The target was a cupin domain-containing protein from Streptomyces.

Target sequence: MTASADGPAARARRAAGPVRKFGRPLAEGVTLNDLVLPRAIGKDMPFTLNTAVVEAGAELPLHSHPQHEIWVVSTGRGVLVRGEETFPIGEGDVVLFESGIEHHLTNTGADELRLVSVYWGDTC

Starting minibinder sequence: SKKFSRKEKIEFKKKYLELLEELLEEMEEILSESEDEELKEFLKARIKIMRADIAYIKEQIEKLEKQ

Co-folded model of the target and the binder:
């Protein structure tokens, strides 16, 4: 691909603004936004990136998956169950979930709980 | 610390499975109808991951039900 302004790679490199979101309701009071990552390298990205918005009092049901996952809490607070641990999380906290670890989140605050999630790998 | 019983875990996992299956159907519909090539490429990869996640949850539910 040449450095032409009309090529897809050139337009992707010159795009302004945030990465596009593809949002869907996941559960009552929970919205998941997948981030549409650019094809800068032309292959699948080695991770999935999303944001989650959990309304006051809502919960993300207990689940697990084979990928490792990191959450970064951008706003709000809640109570996290991770495996056999239960602890509060809030703005600025970073949490790791290793492959297969069960997790459940409740928004215990009065405002939205927002987080960024990165997950990757497949150890199955 | 909070612990979930086996019955509670099964209930939560079934609820989450239902939600993912609904999301998968929606993603597949959008993929089939969209003319946005960047979105279509993203959805193809994401659907593959979603199908694997759904299979994993089903396996975990089955294991719990056999205990």
């Amino acid at each position: 691909m040449t450095a032409s302004a009309d090529g897809p790679a050139a337009r992707a490199r010159r795009a302004a603004g945030p990465v596009r979101k593809f949002g869907r309701p996941l559960a009552e009071g929970v919205t998941l936004n997948d981030l549409v990552l650019p094809r800068a390298i032309g292959k699948d990205m080695p991770f999935t990136l999303n944001t989650a918005v959990v309304e006051a009092g809502a919960e993300l049901p207990l689940h697990s998956h084979p990928q490792h996952e990191i959450w970064v809490v951008s706003t709000g607070r809640g109570v996290l169950v991770r495996g056999e641990e239960t602890f509060p999380i809030g703005e600025g906290d970073v949490v790791l979930f290793e492959s297969g670890i069960e997790h459940h989140l409740t928004n215990t605050g009065a405002d939205e709980l927002r987080l960024v999630s990165v997950y990757w790998g497949d150890t199955c | 610390s909070k612990k979930f019983s086996r019955k509670e875990k099964i209930e939560f996992k079934k609820k989450y499975l239902e939600l993912l299956e609904e999301l998968l159907e929606e993603m597949e519909e959008i993929l089939s109808e969209s003319e946005d090539e960047e979105l279509k490429e993203f959805l193809k990869a994401r659907i593959k991951i979603m199908r694997a996640d759904i299979a994993y949850i089903k396996e975990q539910i089955e294991k719990l039900e056999k205990q």

All structures and changes in binding described here were computed from predicted interfaces, and none was measured.

The first mutant was F12E/L39F/A45R. In the binder's first helix, F12 had packed against target E59, P61, L62 and H104; in the second, L39 had grazed target R20 and V36, and A45 had no steady contact. The changes appeared to improve predicted binding, and this mutant became the current lead. E12 hydrogen-bonded to the backbone of target L62, F39 packed against target R20, F22 and V36, and R45 formed a salt bridge with target D44. Any of these could have contributed.

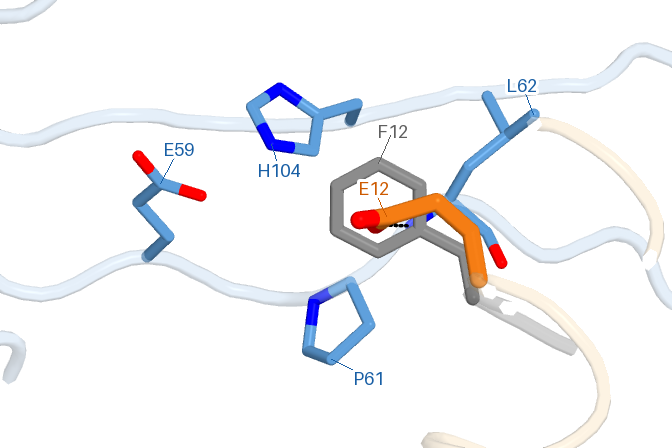
F12E beside target E59, P61, L62 and H104, with the old side chain in gray, the new one in orange and target residues in blue. Throughout, dashed lines are the polar contacts of just the one model drawn; the discussion ignores those that don't recur across predictions.

E12Y/F39Y replaced the glutamate bonded to target L62 and the ring lying against target R20, F22 and V36. In the model, this variant was affinity-reducing. Y12 regained the packing seen with phenylalanine and hydrogen-bonded to target E59, but the backbone bond was lost. Y39 touched only target V36, suggesting that its hydroxyl fitted this site poorly.

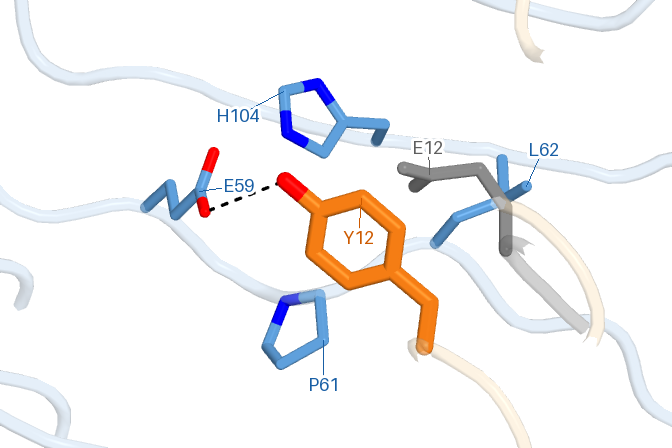
E12Y with target E59, P61, L62 and H104.

Y16N/R45K/R46Q altered Y16, which packed against target P61 and H63 from the first helix, and two arginines in the second. R45 paired with target D44, while R46 paired with target D34, touched T48 and hydrogen-bonded to Y119. With these changes, predicted affinity fell sharply. N16 and Q46 scarcely reached the target, and K45 bonded to the backbone of target M45. Losing ring packing and both salt bridges at once probably cost too much.

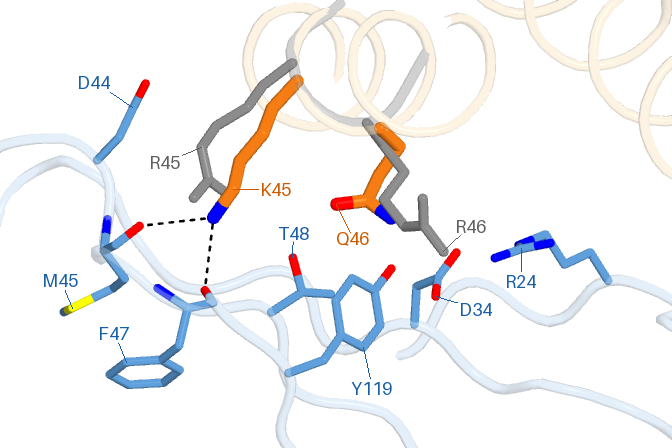
R46Q and R45K near target D34, D44, M45, T48 and Y119.

In F4L/E26F/D53F, the changes fell on F4, which lay against target L62, V81 and H104 from the N-terminal loop, and on two helical acids. E26 had paired with target R24, and D53 had hydrogen-bonded to target Q67. The mutant appeared to impair predicted binding severely. No reliable complex was modelled, so the loss could not be traced to particular contacts.

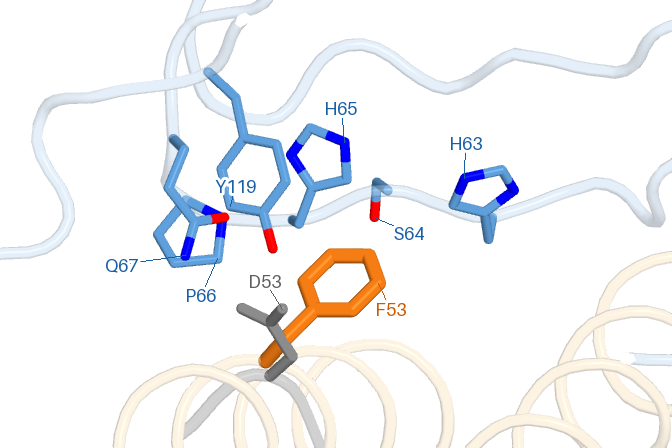
D53F laid onto the current lead's pose, near target H65, P66, Q67 and Y119.

L43I/R45E/Y56V changed three residues of the second helix: L43 on target F22, R45 paired with target D44, and Y56 spread over target S64, H65 and P66. The variant was computed to be strongly affinity-reducing. I43 still touched target F22, but E45 had no steady partner and V56 reached only target P66. An acid near target D44 and reduced coverage of the loop were both plausible causes.

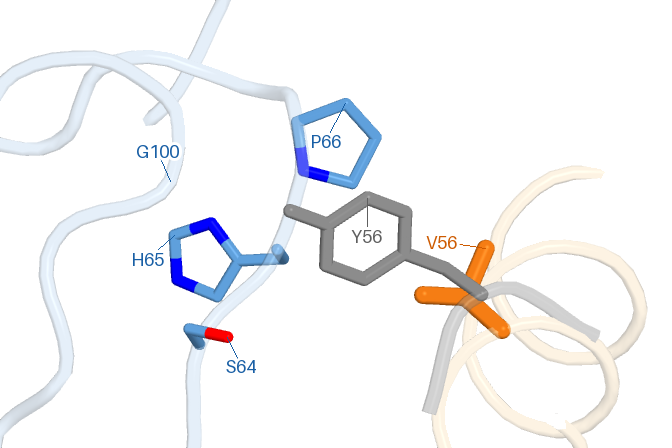
Y56V with target S64, H65, P66 and G100.

F4E/L19E/F39L replaced three hydrophobic residues. F4 had packed against target L62, V81 and H104, L19 in the first helix against target L26, A27 and P61, and F39 against target R20, F22 and V36. Predicted affinity dropped steeply. E4 made no lasting contact, E19 kept only target L26, and L39 barely reached its neighbours. The binder's N-terminus also left target T86, suggesting that F4 had helped anchor it.

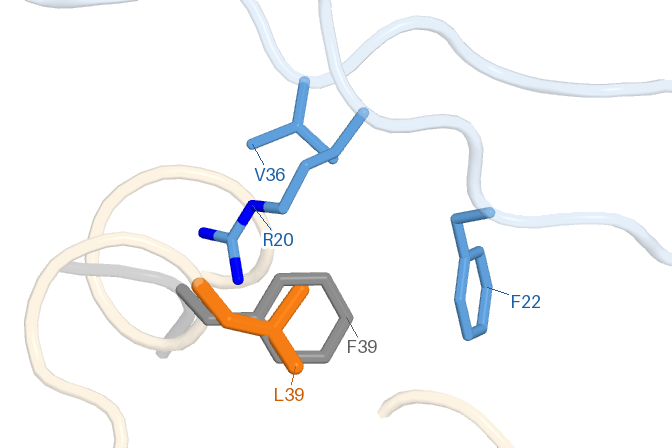
F39L with target R20, F22 and V36.

S1I/Y16H changed the terminal serine, which touched target T86, and the tyrosine on target P61 and H63. The pair appeared to weaken modelled binding greatly. I1 kept its contact, but H16 held only target H63, and binder K15 also lost target P61. The smaller, more polar ring probably covered the proline less well.

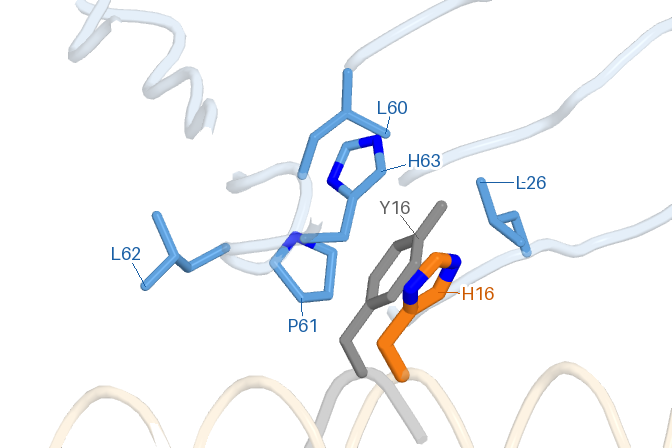
Y16H with target L26, P61, L62 and H63.

K2I/F42M/R46M involved K2, whose backbone bonded to target T86, and two residues of the second helix. F42 had packed against target F22, D34 and V36, and R46 had contacted target D34, T48 and Y119. This variant was predicted to be strongly affinity-reducing. Its placement on the target was uncertain, leaving no contacts to explain the result, although methionine could not have reproduced the polar bonds of R46.

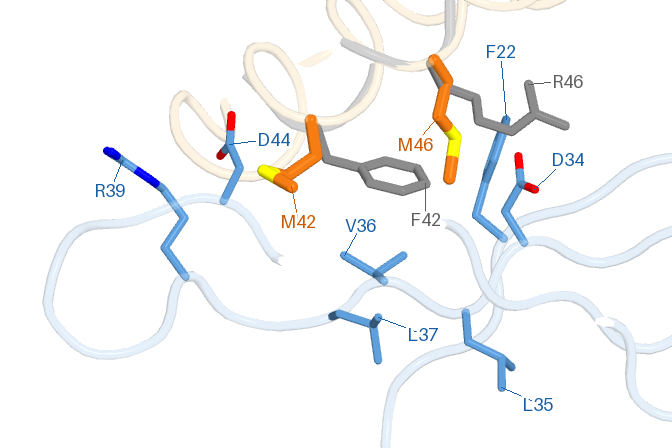
R46M and F42M laid onto the current lead's pose, near target F22, D34, L35 and V36.

K2R/M27F/D53V altered K2 at target T86, M27 of the first helix on target F22, and D53 at target Q67. Computed affinity fell heavily, and again no dependable pose emerged. As with D53F, a hydrophobic side chain had replaced a hydrogen-bonding one, but the accompanying changes prevented a firm attribution.

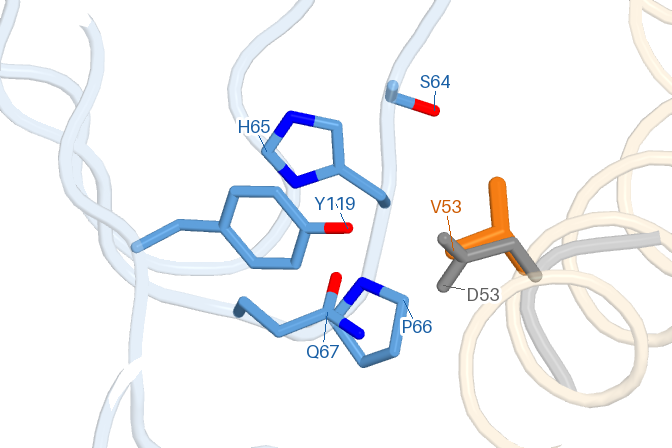
D53V laid onto the current lead's pose, near target H65, P66, Q67 and Y119.

E12R/E26L removed two acids from the first helix, one bonded to the backbone of target L62 and the other paired with target R24. The changes appeared to impair predicted binding markedly. R12 formed a salt bridge with target E59, while L26 of the binder had no steady contact. The new ion pair apparently did not compensate for the two polar interactions lost.

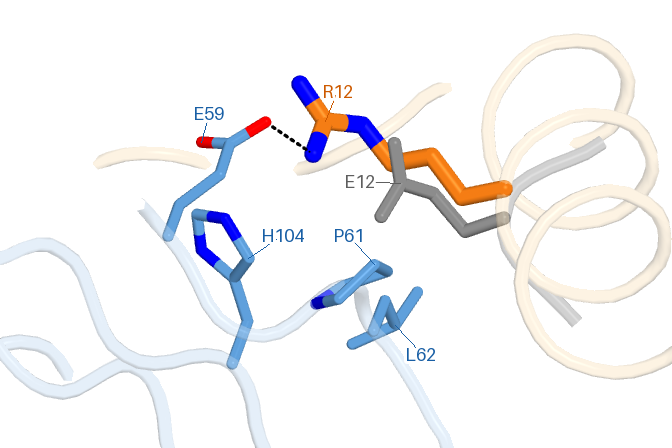
E12R with target E59, P61, L62 and H104.

L19R/R46Q replaced the leucine on target L26, A27 and P61 and the arginine contacting target D34, T48 and Y119. The variant was affinity-enhancing in the model and became the current lead. R19 packed against target P25 and L26 and hydrogen-bonded to the P25 backbone, while Q46 hydrogen-bonded to target D34. Binder L23 and M27 also gained contacts along target residues 24 to 26, so closer packing of the first helix may have driven the gain. The salt bridge at binder position 46 was evidently dispensable here.

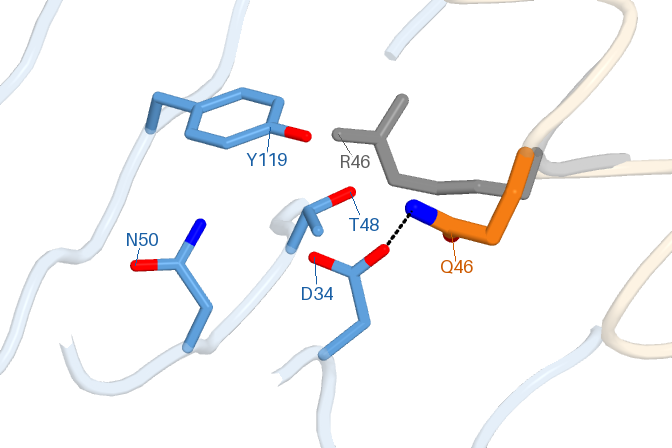
R46Q with target D34, T48, N50 and Y119.

K2I/E41D followed. In the current lead, K2 paired with target E59, packed against V81 and H104, and bonded through its backbone to T86, while E41 in the second helix grazed target R39. Predicted affinity held about level, and the changes were not kept. I2 retained target V81 and T86, and D41 formed a salt bridge with target R39. That gain may have offset the lost contacts, or neither may have mattered much.

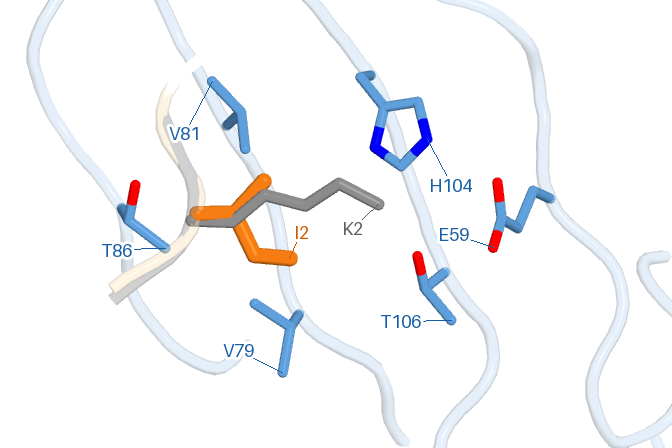
K2I with target E59, V81, T86 and H104.

Y16H/L23F/E38D changed Y16 on target L26, P61 and H63, L23 of the first helix on target R24, P25 and L26, and E38 of the second, bonded to the backbone of target R39. The mutant appeared to impair modelled binding severely. H16 again held only target H63, F23 shifted to target F22 and R24, and D38 lost the hydrogen bond. Poorer coverage of target P25, L26 and P61 was a likely cause.

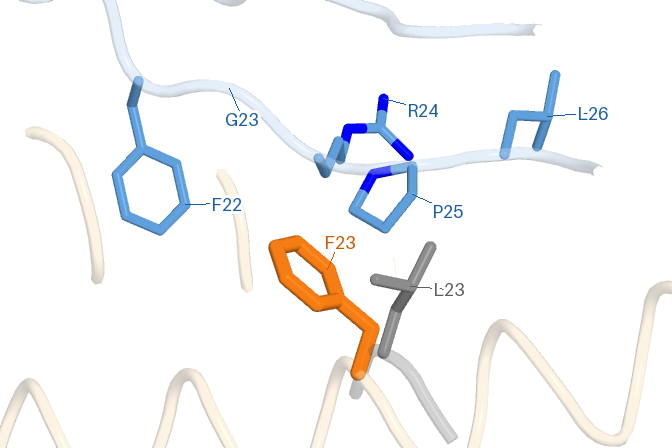
L23F along target F22, R24, P25 and L26.

K9M/R19E/D53E altered K9 of the first helix, which packed against target L62 and paired with E102, along with R19 at target P25 and L26 and D53 at target Q67. This variant was predicted to be strongly affinity-reducing. M9 kept the packing without the salt bridge, E19 touched target L26 and A27 without the backbone bond, and E53 moved to target H65. Each position had lost a polar interaction, which probably explained the decline.

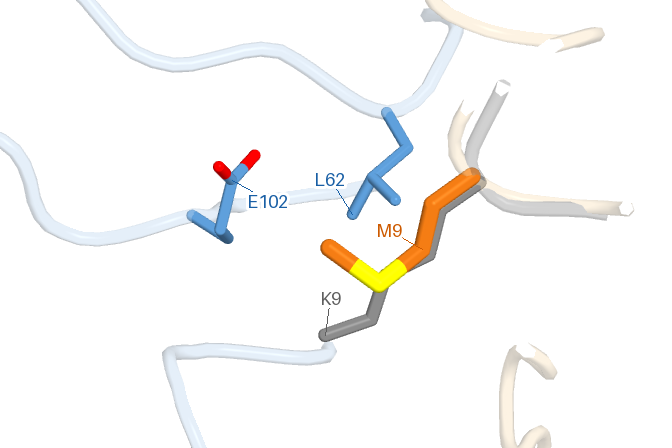
K9M with target L62 and E102.

K13E/F42W/L43I changed K13, which paired with target E102 from the first helix, F42 on target F22, D34 and V36, and L43 on target F22. Predicted affinity fell sharply. W42 added packing and a backbone hydrogen bond at target L35, but I43 lost its contact and E13 lay close to target E102. Repulsion between these acids and looser packing on target F22 may have outweighed the tryptophan's additions.

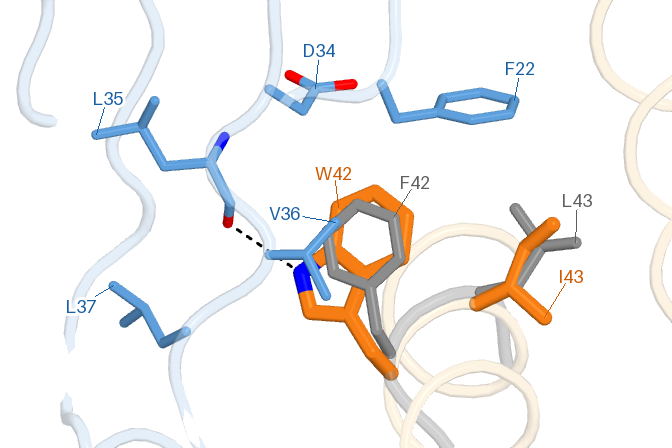
F42W and L43I with target F22, D34, L35 and V36.

K13H/Y16N/M27F replaced three residues of the first helix: K13 paired with target E102, Y16 on target L26, P61 and H63, and M27 on target F22 and R24. The changes appeared to impair predicted binding. H13 hydrogen-bonded to target E102, N16 bonded to the backbone of target L62, and F27 kept the methionine's partners. These hydrogen bonds were probably poor substitutes for the salt bridge and the tyrosine's packing.

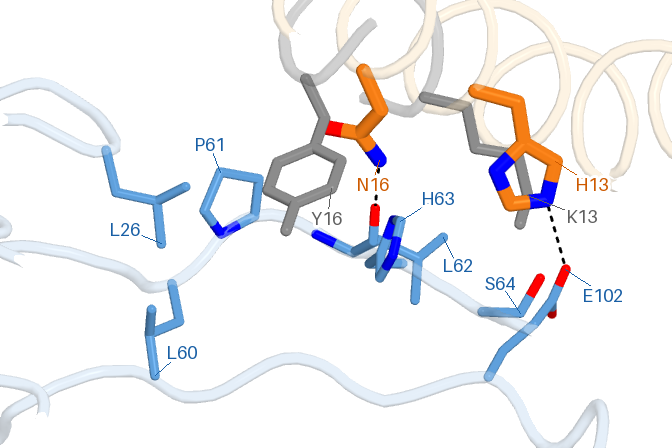
Y16N and K13H near target L26, P61, L62, H63 and E102.

K2I/F42M/A52V changed K2 at target E59, V81, T86 and H104, F42 on target F22, D34 and V36, and A52, which had no steady contact from the second helix. The variant was computed to be affinity-enhancing and became the current lead. I2 retained target V81 and T86, M42 kept all of the phenylalanine's partners, and V52 reached target T123. Binder Q46 also gained a hydrogen bond to target R24. The added contacts may have helped, though no change was isolated. This result also suggested that R46M, or the different background, had caused the loss in K2I/F42M/R46M.

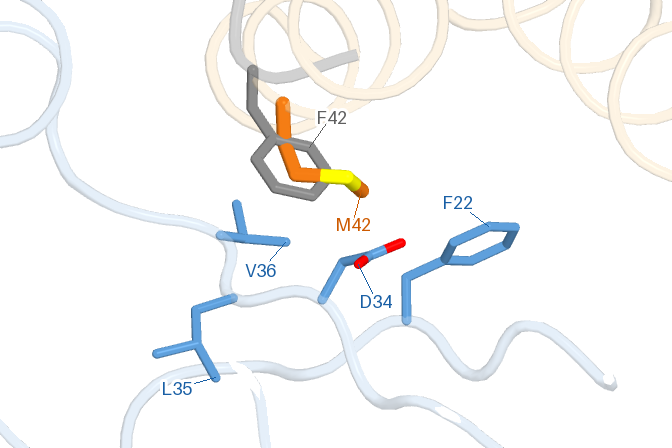
F42M with target F22, D34, L35 and V36.

L43I/D53K/Y56H revisited L43 on target F22, D53 at target Q67, and Y56 on target S64, H65 and P66. Modelled affinity dropped steeply. I43 kept its contact, and H56 retained the loop packing and added a hydrogen bond to target S64. K53, however, left target Q67 for H65, and binder M27, Q46 and M50 lost contacts, suggesting a disturbance well beyond that loop.

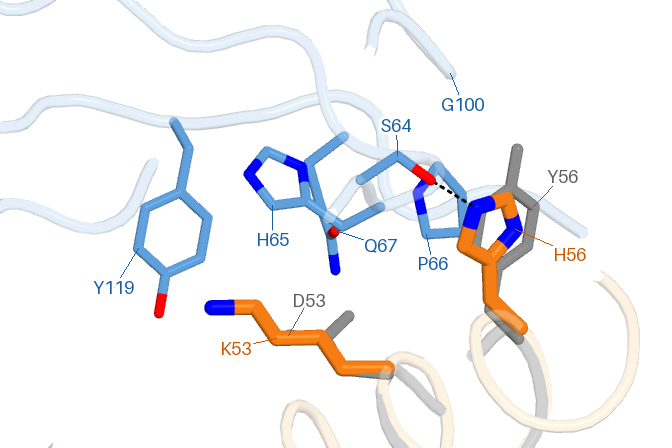
Y56H and D53K with target S64, H65, P66 and Q67.

R19E/E37S/Y56R replaced R19 on target L26, E37 of the second helix, which paired with target R39, and Y56 on target S64, H65 and P66. The mutant appeared to impair predicted binding severely. The complex could not be modelled with confidence, so the cause remained unresolved.

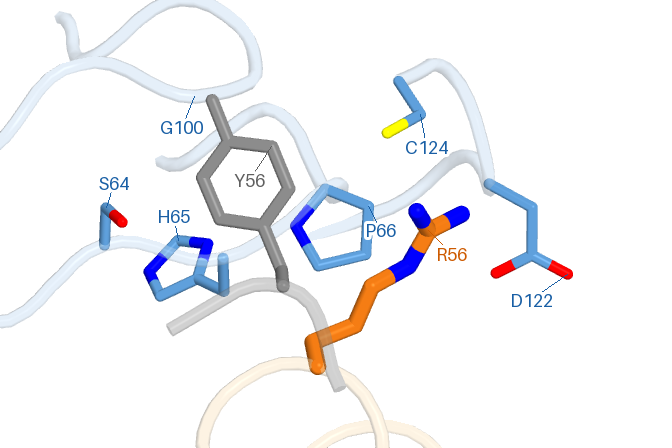
Y56R near target S64, H65, P66 and C124.

The best design overall carried K2I/F12E/L19R/L39F/F42M/A45R/R46Q/A52V. It had a confidently modelled interface and was predicted to bind far better than the starting design.

Final sequence: SIKFSRKEKIEEKKKYLERLEELLEEMEEILSESEDEEFKEMLKRQIKIMRVDIAYIKEQIEKLEKQ

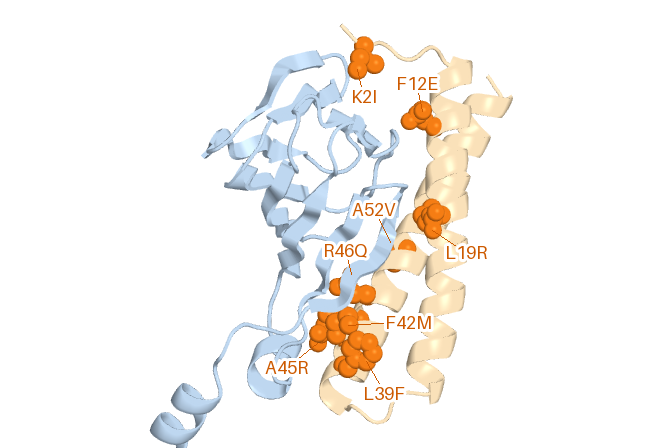
The final complex, with the target in pale blue, the binder in pale orange and side chains that differ from the start as orange spheres.

Because every mutant combined changes, the preferences at single positions remained inferences. Along the binder's N-terminal loop and first helix, the predictions favored aromatic F4 against target L62, V81 and H104, and Y16 against target P61 and H63. They also favored lysines at binder positions 9 and 13 facing target E102, glutamate at 12 bonding to the backbone of target L62, and arginine at 19 with leucine at 23 beside target P25 and L26.

Around target F22, the predictions favored a hydrophobic cluster of binder M27, I30, F39, M42 and L43. Further along the second helix, they favored a hydrogen-bonding residue such as glutamine at 46 near target R24, D34 and Y119, valine at 52 against target T123, aspartate at 53 for target Q67, and tyrosine at 56 over target S64, H65 and P66.

The predictions argued against smaller residues at binder positions 4 and 16, loss of positive charge at 9 or 13, glutamate at 19, hydrophobic replacements for E26, isoleucine at 43, and the substitutions tried for D53 and Y56. Every mutant carrying one of these was predicted to bind worse, even when it made new contacts.